# Side-chain substitutions in a minibinder against a Tsukamurella transglycosylase SLT domain-containing protein

The target is a transglycosylase SLT domain-containing protein from Tsukamurella, possibly a single domain of it.

Target sequence: MAKWAAIHSGPYLTPATALESYSWAALVMGKNAPRCQLGWATLAAIGRLTSDHGTARGHRLGDDAVVRPALRQPQKPAAKDTDGGFYDGDASADLLMGPLLFAPTVWEQWAITASSQTSTPPNPDSLDDAALTLARLLCGAGADMSTPEGWQKAVASYRPDPKFVEAVNAQAKSFTD

Starting minibinder: MSIERVLLEIVFGDSSVDEIFSFFEELLKKVRNPRMRMVIFALFRRVNRELGSSDDIDSAIEYFQSLIREIERSR

Predicted structure:
């Protein structure tokens, strides 16, 4: 049964490894921010829309939840370099990092390690770390995500573009219906 | 009460590792919705990875408590 369910994760186009990262992040935030009401489906929707769970453009999501090669994407318009090239390797402009496309300044504010089995700094290319980091960011908006207004405010705090917010809503609903 | 809220109470409470895994087994026997079964199984695998470390289950529990404390402090 358990192995059968992992094999059939394809109908929702969410890899089993990614679902592990999103469901854990939602559970942790249920403890830390119980009023936030963040569910796994919102995280999975964002992950699908940003990078297809780290598989866009030839990248791969490993069984250890790490995306390889490291995923980097230019901002639009080009952002000033705020980390001196430390995270993104580009001293002339910041690149969005990892499967959830964090700007370095946003990553620095919210980053957290999601696993007891690592002593390394939070890794934006780890979907475990990225999903929990995203969950912290969304719940940092202080809104109740079980309501339409709270949900919209939280997602907009990650990306304020109304078309993106609308797309996340549609995608998240498809996972739970 | 949602399935996720029940899992939160079991995973982060004072339950032993055996009690946690027994709860996942019972939950998978009862829940028939395929989507919910996929989520529950994913959670089971993820929790097992954190608690089933070959080195020390108590260390994994301490890490979970530390992780939660760190998230609370950084707000």
């Amino acid at each position: 049964m358990a192995k059968w369910a992992a094999i059939h994760s394809g109908p929702y186009l969410t890899p089993a490894t990614a679902l592990e990262s999103y469901s854990w992040a939602a559970l942790v935030m249920g403890k830390n921010a119980p009023r936030c009401q963040l569910g796994w489906a919102t995280l999975a929707a964002i992950g699908r829309l940003t990078s297809d769970h780290g598989t866009a453009r030839g990248h791969r999501l490993g069984d250890d939840a790490v995306v390889r090669p490291a995923l980097r994407q230019p901002q639009k318009p080009a952002a000033k370099d705020t980390d001196g090239g430390f995270y993104d390797g580009d001293a002339s402009a910041d690149l969005l990092m990892g499967p959830l496309l964090f700007a370095p300044t946003v990553w620095e504010q919210w980053a957290i390690t999601a696993s007891s089995q690592t002593s390394t700094p939070p890794n934006p290319d780890s979907l475990d770390d990225a999903a929990l980091t995203l969950a912290r960011l969304l719940c940092g908006a202080g809104a109740d995500m079980s309501t339409p207004e709270g949900w919209q405010k939280a997602v907009a705090s990650y990306r304020p573009d109304p078309k993106f917010v609308e797309a996340v809503n549609a995608q998240a609903k498809s996972f739970t219906d | 009460m949602s399935i996720e809220r029940v899992l939160l109470e079991i995973v982060f409470g004072d339950s032993s590792v055996d009690e946690i895994f027994s709860f996942f087994e019972e939950l998978l026997k009862k829940v028939r919705n395929p989507r919910m079964r996929m989520v529950i199984f994913a959670l089971f695998r993820r929790v097992n990875r954190e608690l089933g470390s070959s080195d020390d289950i108590d260390s994994a529990i301490e890490y979970f408590q530390s992780l939660i404390r760190e998230i609370e402090r950084s707000r």

All structures and effects are computed rather than measured, with each outcome drawn from a comparison of predicted interfaces.

## Helix 3 and the surface around target L19 and W24

In round 1, E4Q/M38Y/I68Y makes the modelled interaction stronger and becomes the baseline, the design on which further substitutions are made. In binder helix 3, M38 lies against target Y12. With the pose shifted, Y38 instead meets target A16 and L19 and hydrogen-bonds to the backbone of T14 and A16, suiting a side chain with both a broad ring and a hydroxyl. Binder position 4, in helix 1, only grazes the target before and after, and position 68, in helix 4, has no stable contact. Y38 is the most visible change, but its contribution is not isolated.

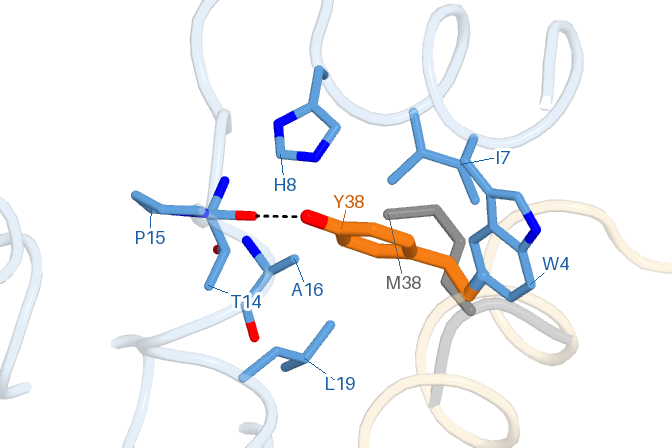
M38Y near target T14, A16 and L19, with the old side chain in gray, the new one in orange and target residues in blue. The close-ups each come from a single predicted structure, whose polar contacts are dashed; a bond that most other predictions lack is treated as absent in the text.

Round 2 tests E50M, and predicted affinity is far lower. The helix 3 glutamate rests against target W24 and S115 and hydrogen-bonds to the loop serines S115 and S116. Methionine is similar in length but has no carboxylate to accept those bonds. Their loss is the likely cause, although the variant cannot be placed reliably on the target.

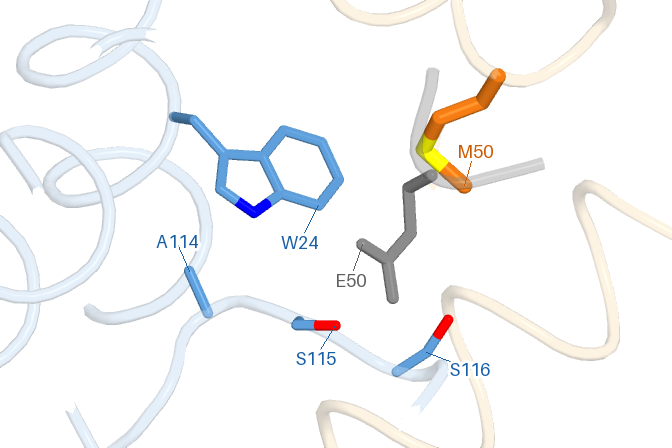
E50M beside target W24, A114, S115 and S116.

With L43M in round 3, the modelled interaction gets weaker. Binder L43, midway along helix 3, touches target S23 and L27, whereas methionine keeps only S23. The pose moves, bringing binder Q4 against target A26 while binder V11 leaves target L27. The flexible, unbranched chain may seat less well here than leucine.

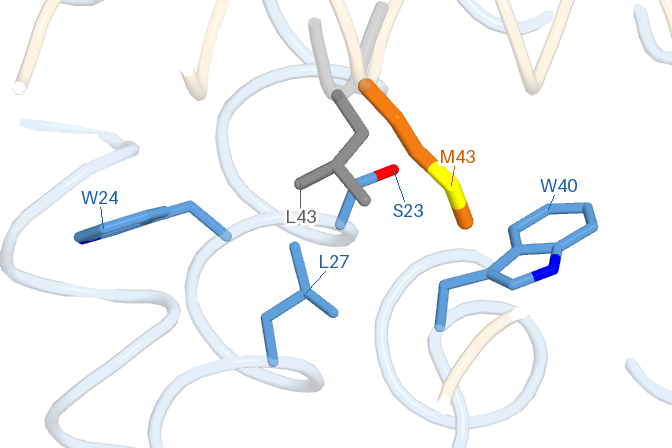
L43M among target S23, W24, L27 and W40.

Round 4 combines V39F/F41W/F64T and lowers predicted affinity. Binder V39 sits against target L19 and W40, and phenylalanine keeps W40 but trades L19 for S23. Binder W41 newly reaches target A16, and binder Q4 gains a hydrogen bond to the backbone of target L38, yet these additions do not compensate. The ring at 39 may be too bulky, or F64T, which has no stable target contact, may loosen the binder's own packing.

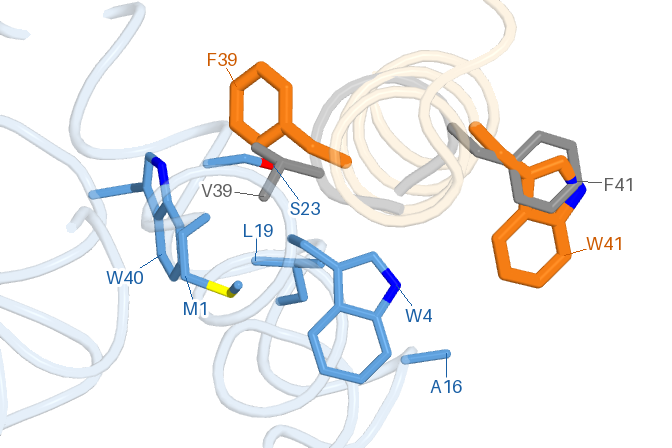
V39F and F41W near target A16, L19, S23 and W40.

L8F/V39I/R45Y, in round 5, leaves the modelled interaction much weaker. In the baseline, binder L8 lies on target L27, G30 and K31, binder V39 meets target L19 and W40, and binder R45 forms a salt bridge with target E20. The variant yields no trustworthy arrangement, so crowding at 8 and a poorly fitting ring at 45 remain conjectures.

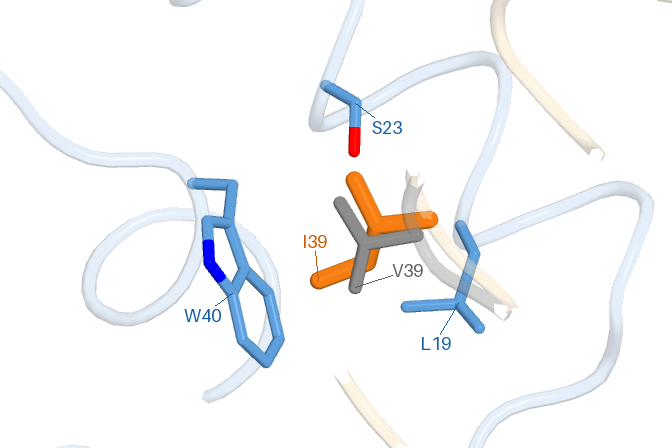
V39I beside target L19, S23 and W40.

Round 6 introduces R46K, and predicted affinity falls. Lysine preserves the arginine's packing against target E20 and W24 and its salt bridge to D128, but not its hydrogen bond to the A114 backbone. As the pose adjusts, binder R49 loses target D128 and binder E50 loses its bonds to target S116, while new contacts form with target M1, W4 and H8. Charge alone seems insufficient, and arginine's broader hydrogen-bonding group may help align the neighbouring polar contacts.

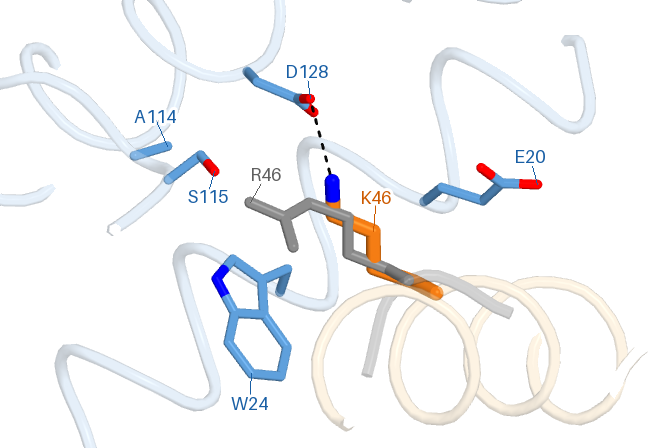
R46K among target E20, W24, A114, S115 and D128.

After F41Y/L43V/Y68Q in round 7, predicted affinity is about the same, and the round 1 baseline stays. The shorter binder V43 only skims target S23 and L27, and binder R46 no longer lies against target E20. In the altered pose, however, binder Y41 reaches target W4, binder V11 meets target W24, and binder Q4 bonds to the backbone of target L38. Position 68 still has no lasting contact. Gains and losses may cancel.

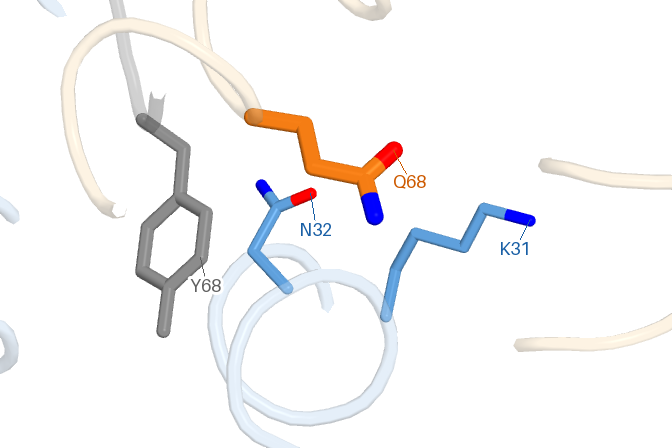
Y68Q near target K31 and N32, with the old binder laid onto the new pose.

## Helix 1 and target L27 to K31

Round 8 makes the single substitution L8T, and the modelled interaction becomes much stronger, giving a new baseline. Leucine offers only nonpolar contact with target L27, G30 and K31. Threonine stays against G30 and K31 and adds a hydrogen bond to the L27 backbone. Nearby, binder Q4 settles against target A26 and bonds to the backbone of target L38. Glycine leaves a helix backbone exposed, so a short side chain with a hydroxyl plausibly suits this patch and lets helix 1 sit closer.

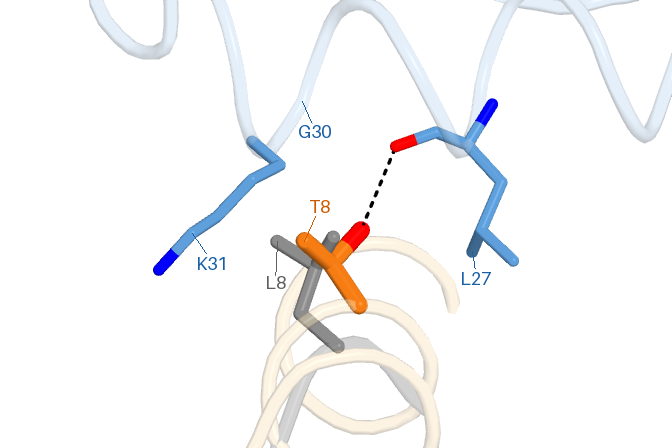
L8T against target L27, G30 and K31.

## The flanks of helix 3 and the interface rim

In round 9, Y38M/R49K/R75Q leaves predicted affinity essentially unchanged and is not kept. Binder Y38, now lying against target P11, Y12, A16 and L19, gives way to a methionine that merely brushes L19. At binder position 49, the salt bridge moves from target D128 to E20, and terminal position 75 has no stable contact in either form. The contacts do not explain why the lost packing costs so little, which cautions against crediting round 1 to tyrosine alone.

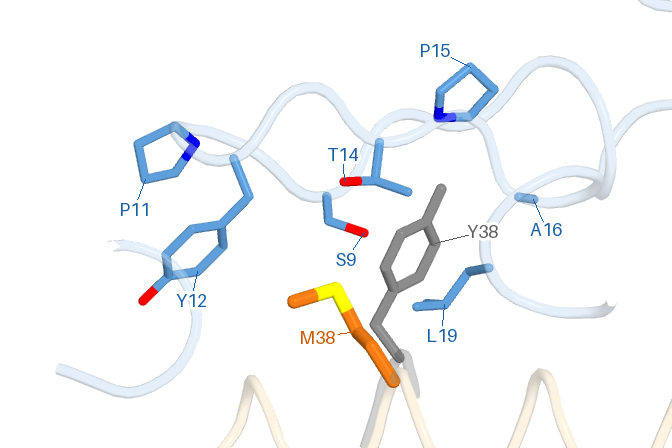
Y38M near target P11, Y12, A16 and L19.

Round 10 applies V11I/R46V/E50R, and predicted affinity drops steeply. Binder V46 still touches target E20 and W24 but cannot bond to A114 or D128. Binder R50 takes over those partners, at the expense of the glutamate's bonds to the target loop from S115 to Q117. Binder I11 hardly reaches target L27, and packing also thins at binder V39, A42 and V47. Relocating the arginine apparently cannot replace the original pair, though V11I may share the responsibility.

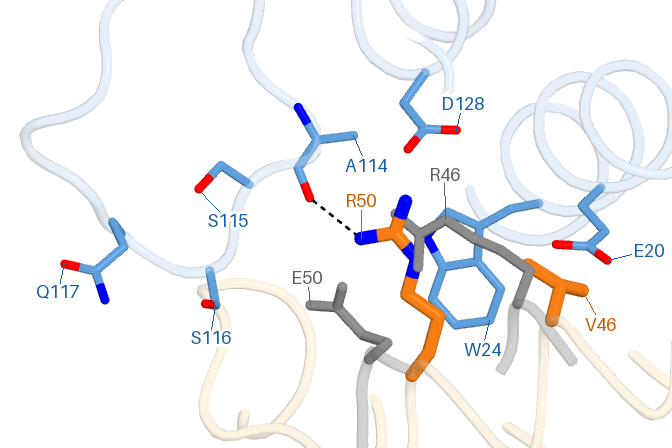
E50R and R46V near target E20, W24, D128 and the loop from A114 to Q117.

R45N in round 11 has little effect on the modelled interaction, and the baseline is retained. Asparagine touches target E20 but gives up the salt bridge. That ion pair therefore seems dispensable, perhaps because charges at an interface edge are well satisfied by water.

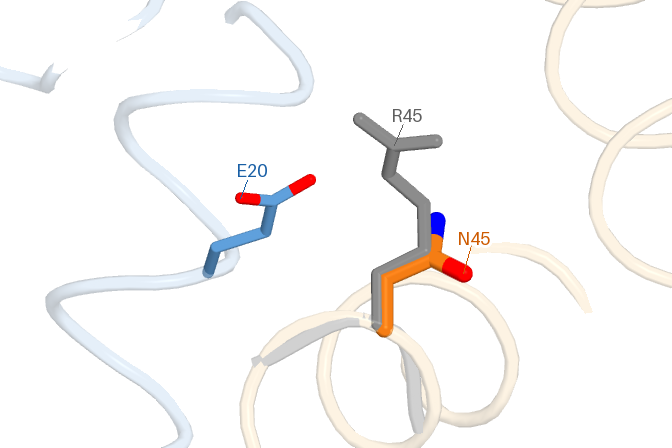
R45N beside target E20.

With R75M in round 12, predicted affinity holds roughly level, and the substitution is not carried forward. The binder's terminal arginine has no regular partner, whereas methionine reaches target G142. Binder F64 also gains contact with target A114, S115 and L132, while the backbone of binder E50 loses its bond to target Q117. The added peripheral packing brings no evident net benefit.

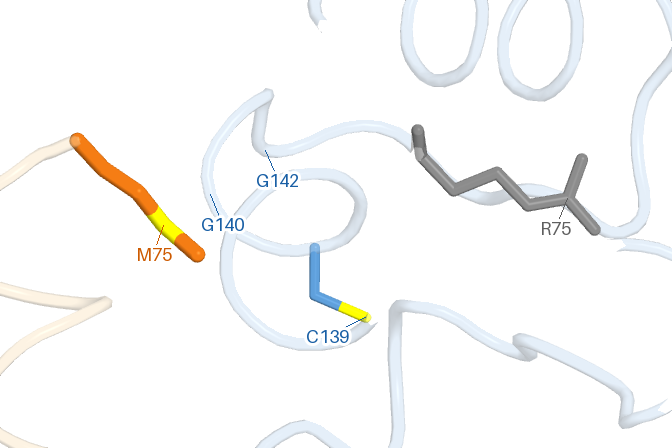
R75M near target C139, G140 and G142, with the old binder laid onto the new pose.

Round 13 tests L51S, which makes the modelled interaction far weaker. Binder L51, in helix 3, has no persistent target contact, yet the serine variant has no dependable placement. Interface contacts do not account for this. Leucine may support the binder's fold next to E50 in a way that a small polar residue cannot.

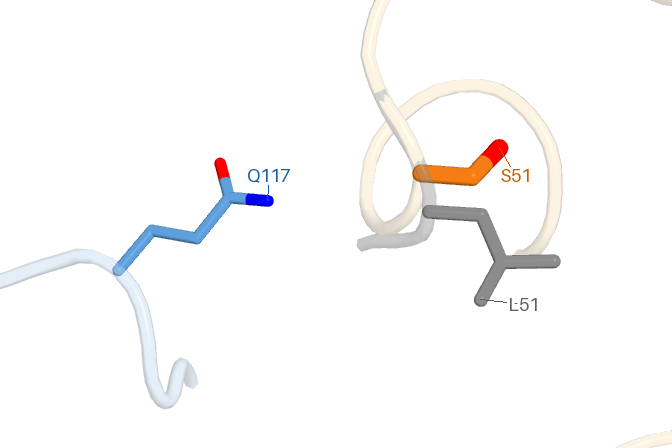
L51S near target Q117.

## The hydrophobic surface at target W40 and L27

In round 14, V39I/R45K/S54P raises predicted affinity and replaces the round 8 design as the baseline. Binder I39 keeps valine's contacts with target P11 and W40 but leaves L19. Binder K45 retains the salt bridge to target E20 and also lies against it. Position 54 has no stable target contact, although proline might stiffen the beginning of helix 4. The effects cannot be separated, but the presence of V39I here suggests that L8F or R45Y drove the loss in round 5.

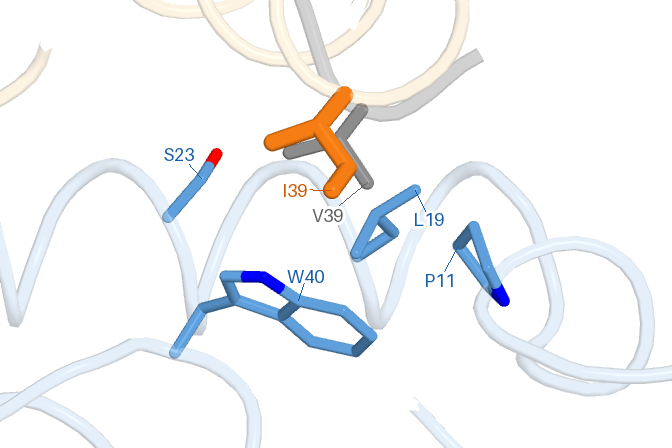
V39I among target P11, L19, S23 and W40.

R5K/V11A/I71V follows in round 15, and the modelled interaction weakens sharply. In the baseline, binder V11 rests on target L27, binder R5 only grazes target Q37, and binder I71 has no consistent partner on the target. Shortening V11 is the most direct explanation, but I71V could disturb internal packing, and the variant's position is too uncertain to decide.

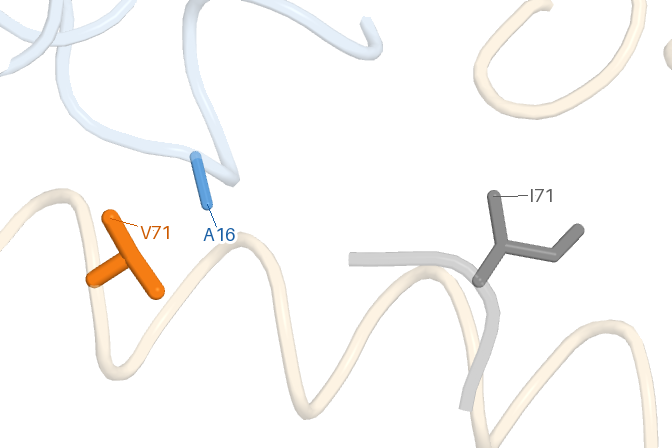
I71V near target A16, with the variant laid onto the earlier design's pose.

Round 16 makes the substitution L43I, and predicted affinity is much lower. Isoleucine keeps target S23 but loses L27. The binder also shifts, so that its P34 loses a backbone hydrogen bond to target Y12 and its R35 parts from target S9. Branching next to the backbone may change how the helix seats. Valine is similarly branched and was tolerated in round 7, but in an earlier baseline and with companion substitutions that may have compensated.

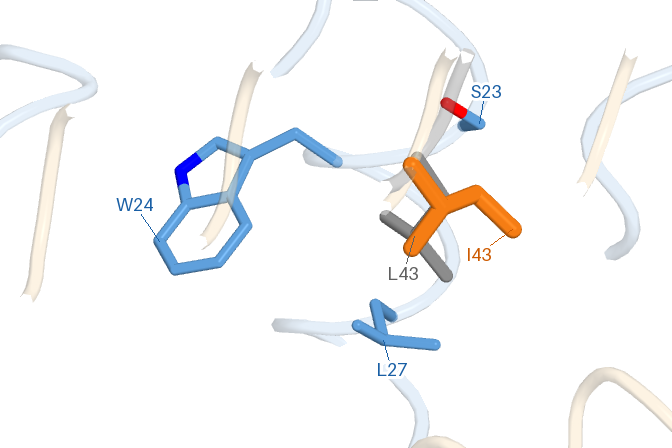
L43I beside target S23, W24 and L27.

## The interface as a whole

The best design is that of round 14, which carries E4Q/L8T/M38Y/V39I/R45K/S54P/I68Y. Its predicted affinity is far higher than that of the starting minibinder, and its interface is modelled with confidence.

Final sequence: MSIQRVLTEIVFGDSSVDEIFSFFEELLKKVRNPRMRYIIFALFKRVNRELGSPDDIDSAIEYFQSLYREIERSR

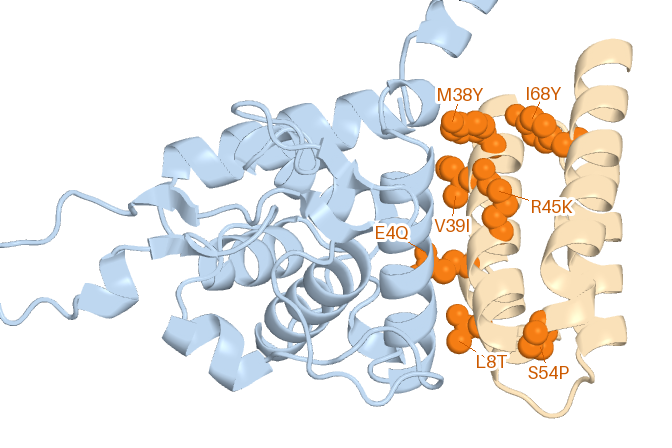
The final complex, with the target in pale blue, the binder in pale orange and side chains that differ from the start as orange spheres.

The predictions favor a binder that covers the target helix from L19 to K31 with closely fitting nonpolar side chains. Binder V11, F12 and L43 gather around target L27, binder F12 and V47 cover target W24, and binder A42 fits against target L19 and E20. Leucine is preferred at 43, and a medium aliphatic residue at 39 suits target W40. Binder P34, R35 and Y38 engage the region around target Y12, although the need for tyrosine at 38 is unproven.

Around this core, the predictions favor specific polar contacts. The clearest gain comes from a small hydrogen-bonding residue, threonine, at binder position 8, with binder Q4 also bonding to nearby target backbone. Arginine is preferred at binder 46, facing target D128, and glutamate at binder 50, facing target S115 and S116. Binder positions 45, 49 and 75 appear more permissive. The changes to avoid are replacing R46 or E50, exchanging L43 for methionine or isoleucine, and putting serine in place of L51. Aromatic residues at 8 or 39 and alanine at 11 are also suspect, though each was tested only in combination.